# Substitutions in a minibinder against an SseB-like protein

The target was a type III secretion system SseB-like protein from Actinomycetes, or possibly one domain of it: MTDHDTFPTTLLPMDQMPPVRSQHDLQRTWSLLLSPLGFASPQLWMLALKDDRIVLPVNITDLPLEPVPSDLELFQSVIARTCPTDGGRHEVALLFARPGAGPRTAGDRAWARALADLSPTRPVHLANDHEVTVVAPDDLGATG

The starting design was a 71-residue minibinder: SDYERLNAFELRITVENPEEKVELTNAEVFAYLRRAVAQGLDAIPALIRLARELYAQHPDVFLLIDPRRRP

The site comprised a target strand, V55 to T61, and a helical surface bearing L74, S77, V78, R81 and T82, with L12 and M14 also taking part. The binder's third strand ran along the target strand, while its first and third helices met the helical surface. Nothing was measured: all structures and effects on binding were computed.

## I44Y

Binder I44, in the third helix, rested against target V78 and R81. Replacing it with tyrosine greatly reduced predicted binding relative to the start, and no reliable pose emerged. The aromatic ring was probably too large for the space beside the target helix.

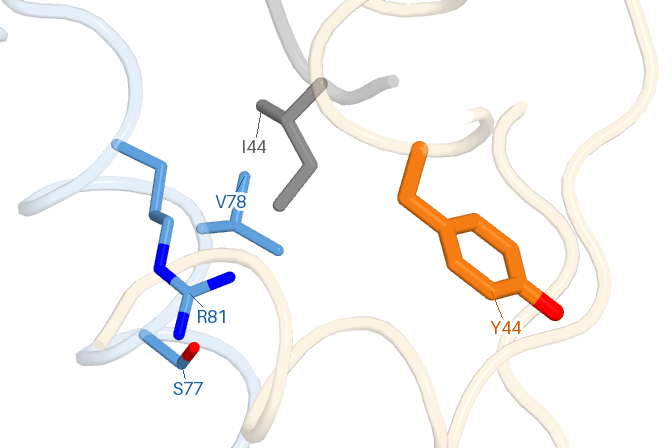
I44Y overlaid on the earlier pose, with the old side chain gray, the new one orange, and target S77, V78 and R81 blue. Throughout, dashed lines are the polar contacts of just the one model drawn; the text counts only contacts that most of the models share.

## D2N

Binder D2, in the first helix, formed a salt bridge with target R81. The D2N variant was predicted to bind far less strongly than the start and could not be placed with confidence. Asparagine keeps the size of aspartate without its charge, which suggested that this arrangement depended on the ion pair.

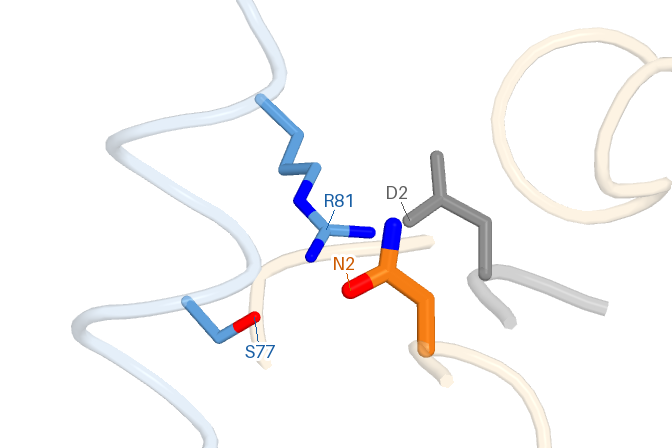
D2N overlaid on the earlier pose, with target S77 and R81.

## I44V

Valine shortened binder I44, the neighbor of target V78 and R81, by one carbon. The computed effect on binding was favorable, and this variant became the working design. V44 touched R81 but no longer V78, and binder R5 lost both a hydrogen bond to target S77 and its proximity to R81. An easier fit, or less repulsion between the arginines, may have accounted for the gain.

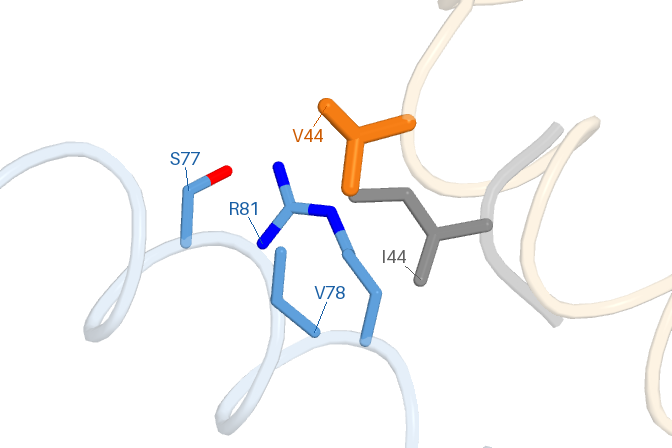
I44V with target S77, V78 and R81.

## Y55R

Binder Y55, in the third helix, lay against target M14 and I54 through P57, and hydrogen-bonded to the I54 backbone. With Y55R in place, the modelled binder fell far short of the working design and had no dependable pose. A flexible, charged side chain was probably a poor substitute for a ring on this nonpolar patch.

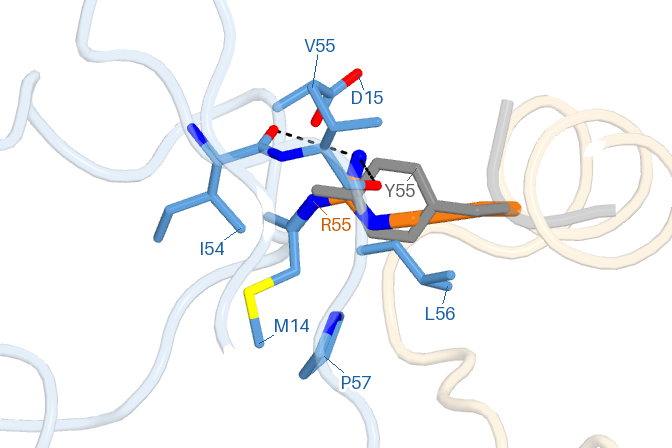
Y55R with target M14, D15 and I54 through P57.

## L63V

In the third strand, binder L63 touched target V58 and made backbone hydrogen bonds with P57 and N59. According to the prediction, L63V made the binder much worse at holding the target, and its placement became uncertain. Although valine generally suits strands, it may have lacked the reach to cover V58.

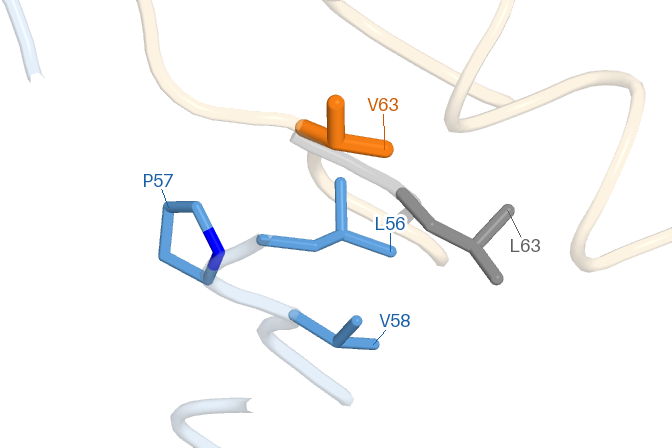
L63V with target L56, P57 and V58.

## R70V

Binder R70, in a loop, only grazed target D62. Substituting valine reduced predicted binding relative to the working design and left the pose unresolved. So faint a contact explained little, though the arginine may have offered longer-range attraction to the acidic surface nearby.

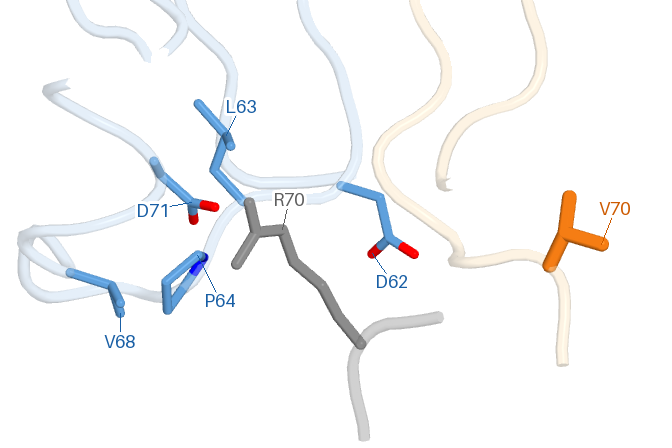
R70V overlaid on the earlier pose, with target D62, L63, P64, V68 and D71.

## I48Q

Binder I48, in the third helix, sat against target R81 and T82. The I48Q variant was expected to bind far less strongly than the working design, and no convincing complex was obtained. The likely cost was a polar amide where a hydrocarbon side chain had been sheltered.

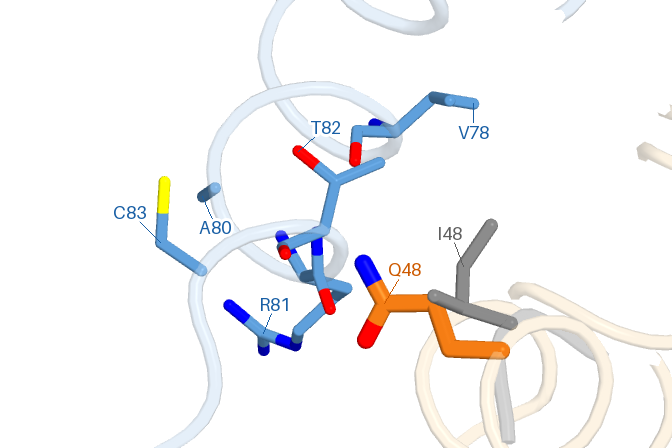
I48Q overlaid on the earlier pose, with target V78 and A80 through C83.

## P67M

Binder P67, in the third strand, contacted target T61. The predicted effect of methionine here was strongly favorable, and P67M joined I44V in the working design.

The binder shifted on the target. M67 lay against target V58 and I60, and its backbone hydrogen-bonded with N59 and T61. Binder L6 reached target L74, and binder F9 reached I60 and F75. In exchange, binder A51 and R52 left target L56, and binder Y55 no longer rested on target I54. Proline lacks a backbone NH, so its removal plausibly allowed the strand pairing to extend, although the shift made individual contributions hard to separate.

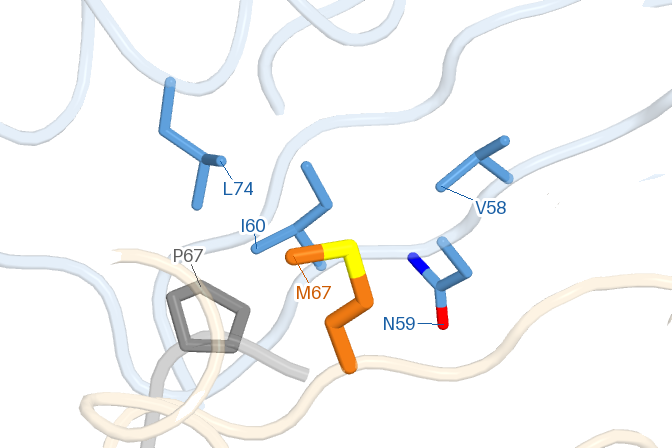
P67M with target V58, N59, I60 and L74, the old binder overlaid on the new pose.

## F9D

Binder F9, in the first strand, now nestled among target I60, L74 and F75. Carrying F9D, the binder was predicted to underperform the working design by a wide margin, with no trustworthy pose. Aspartate probably both surrendered the ring's packing and brought a charge into a hydrophobic cluster.

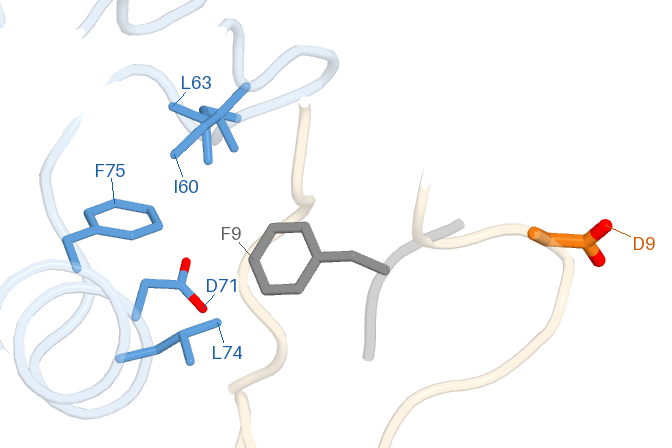
F9D overlaid on the earlier pose, with target I60, L63, D71, L74 and F75.

## D2N on I44V+P67M

In the shifted pose, binder D2 merely brushed target S77. According to the prediction, D2N now made the binder no better or worse at holding the target, and it was not retained. N2 made the same marginal contact. The contrast with the earlier D2N variant probably arose because there was no longer a salt bridge to lose.

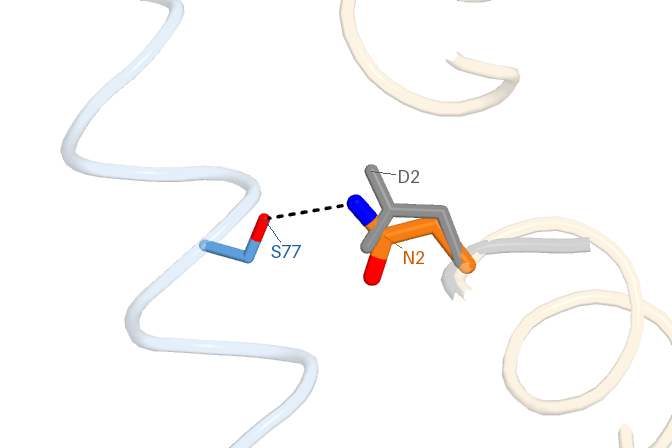
D2N with target S77.

## M67I

Binder M67 covered target V58 and I60 while pairing with the N59 and T61 backbone. Changing it to isoleucine sharply reduced predicted binding, although I67 kept these contacts. Elsewhere, binder F9, Y55 and R69 lost contacts with target F75, D15 and P64, respectively, while binder D2, L63 and L64 gained them with target S77, M14 and V58. Isoleucine's shape may have disturbed the surrounding fit, but this exchange did not clearly explain so large a loss.

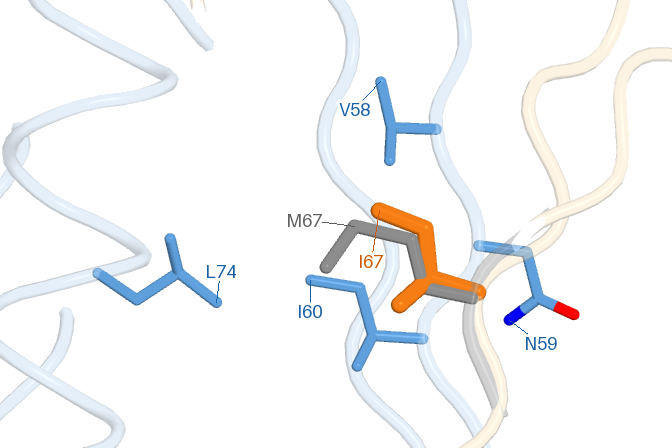
M67I with target V58, N59, I60 and L74.

## V61S

Binder V61, in the loop before the third strand, shared a backbone hydrogen bond with target M14. Serine had a favorable computed effect on binding, and V61S was carried into the working design.

S61 preserved that bond. Binder D2 gained a hydrogen bond to target S77, and binder L63 and L64 met target M14 and V58, respectively. The same additions had accompanied M67I, but here they came without losses. A smaller, polar residue may have let the loop settle more comfortably.

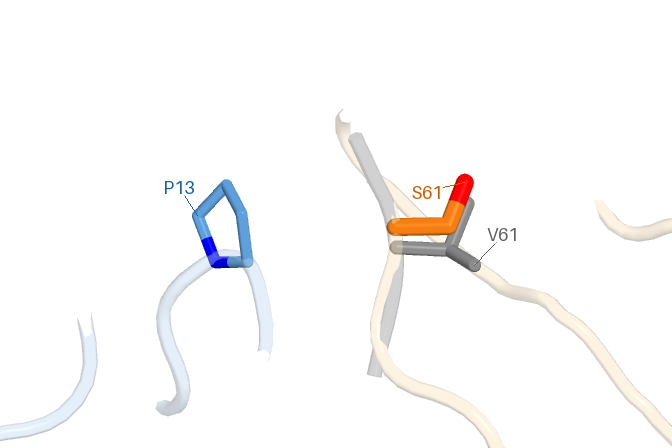
V61S with target P13.

## P45T

Binder P45, in the third helix, leaned on target R81. With P45T in place, the modelled binder appeared to match the working design, which kept its proline. T45 hydrogen-bonded to R81, and binder V44 picked up target S77. Trading packing for a polar contact apparently brought no net benefit.

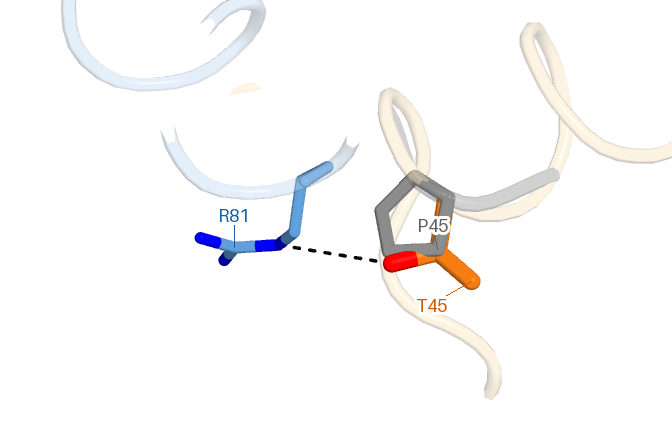
P45T with target R81.

## M67V

Binder M67 still touched target V58 and I60 and paired with N59 and T61. The M67V variant was predicted to bind about as strongly as the working design, and methionine stayed. V67 retained the pairing and I60 but lost V58, while binder F9 lost target F75.

The backbone bonds thus seemed more important than side-chain length. Since valine and isoleucine both branch near the backbone, branching alone could not explain the M67I result. The two were also tested in different backgrounds, only M67V having V61S.

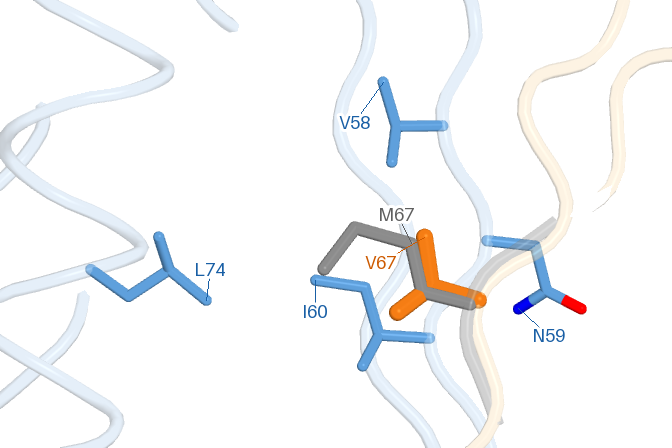
M67V with target V58, N59, I60 and L74.

## I65Y

Binder I65, in the third strand, covered target L56 and V58 and made backbone hydrogen bonds with P57 and N59. By the prediction, I65Y left the binder far worse at holding the target. Y65 kept the pairing and V58 but lost L56, while binder D2 regained a salt bridge with target R81. The bulky ring probably fitted this aliphatic surface less closely than isoleucine.

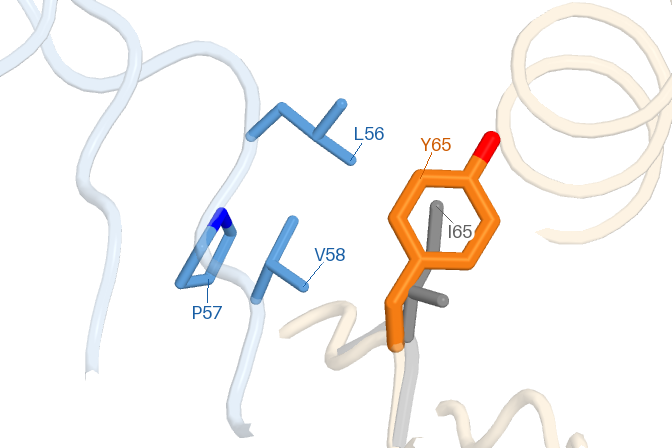
I65Y with target L56, P57 and V58.

## D2W

Binder D2 hydrogen-bonded to target S77 in the working design. Tryptophan here did essentially nothing to predicted binding and was not adopted. W2 spread over target E73, L74 and S77, while binder R5 exchanged its contact with L74 for a hydrogen bond to the target S70 backbone. The gains and losses may have cancelled.

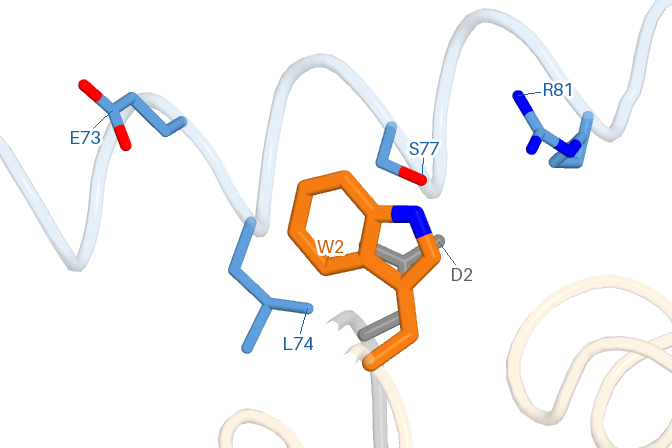
D2W with target E73, L74, S77 and R81.

## I44V+V61S+P67M

The best design overall carried these three substitutions, had a confidently modelled interface, and was predicted to bind far better than the start: SDYERLNAFELRITVENPEEKVELTNAEVFAYLRRAVAQGLDAVPALIRLARELYAQHPDSFLLIDMRRRP

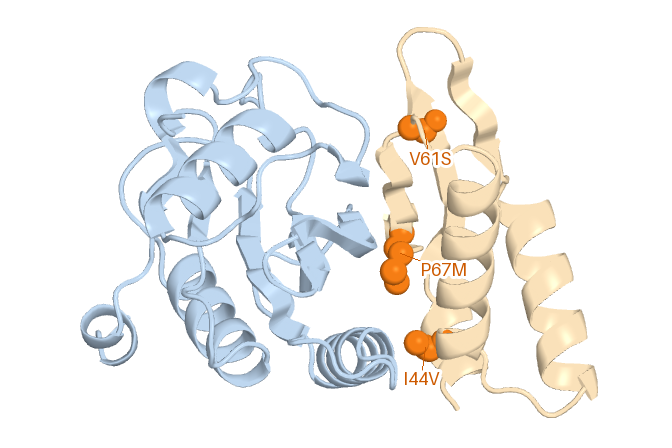
The final complex, with the target pale blue, the binder pale orange, and side chains differing from the start as orange spheres.

The predictions favored a binder strand paired with target P57, N59 and T61 through binder positions 65, 67 and 69. Isoleucine suited position 65, where tyrosine did not. Position 67 favored methionine over proline or isoleucine, with valine comparable alongside S61. Serine was preferred to valine in the loop at 61, and leucine to valine at 63, as tested before the pose shifted.

Around that strand, they favored an aromatic ring at binder position 9 against target I60, L74 and F75. In the earlier pose, they also preferred compact valine at 44 and nonpolar isoleucine at 48 against the target helix, tyrosine at 55 against target M14, and arginine over valine at 70. Binder position 45 accepted threonine, and position 2 tolerated change once its salt bridge was gone. The main things to avoid were charged or polar replacements at hydrophobic contacts, large rings at 44 and 65, and proline within the pairing strand.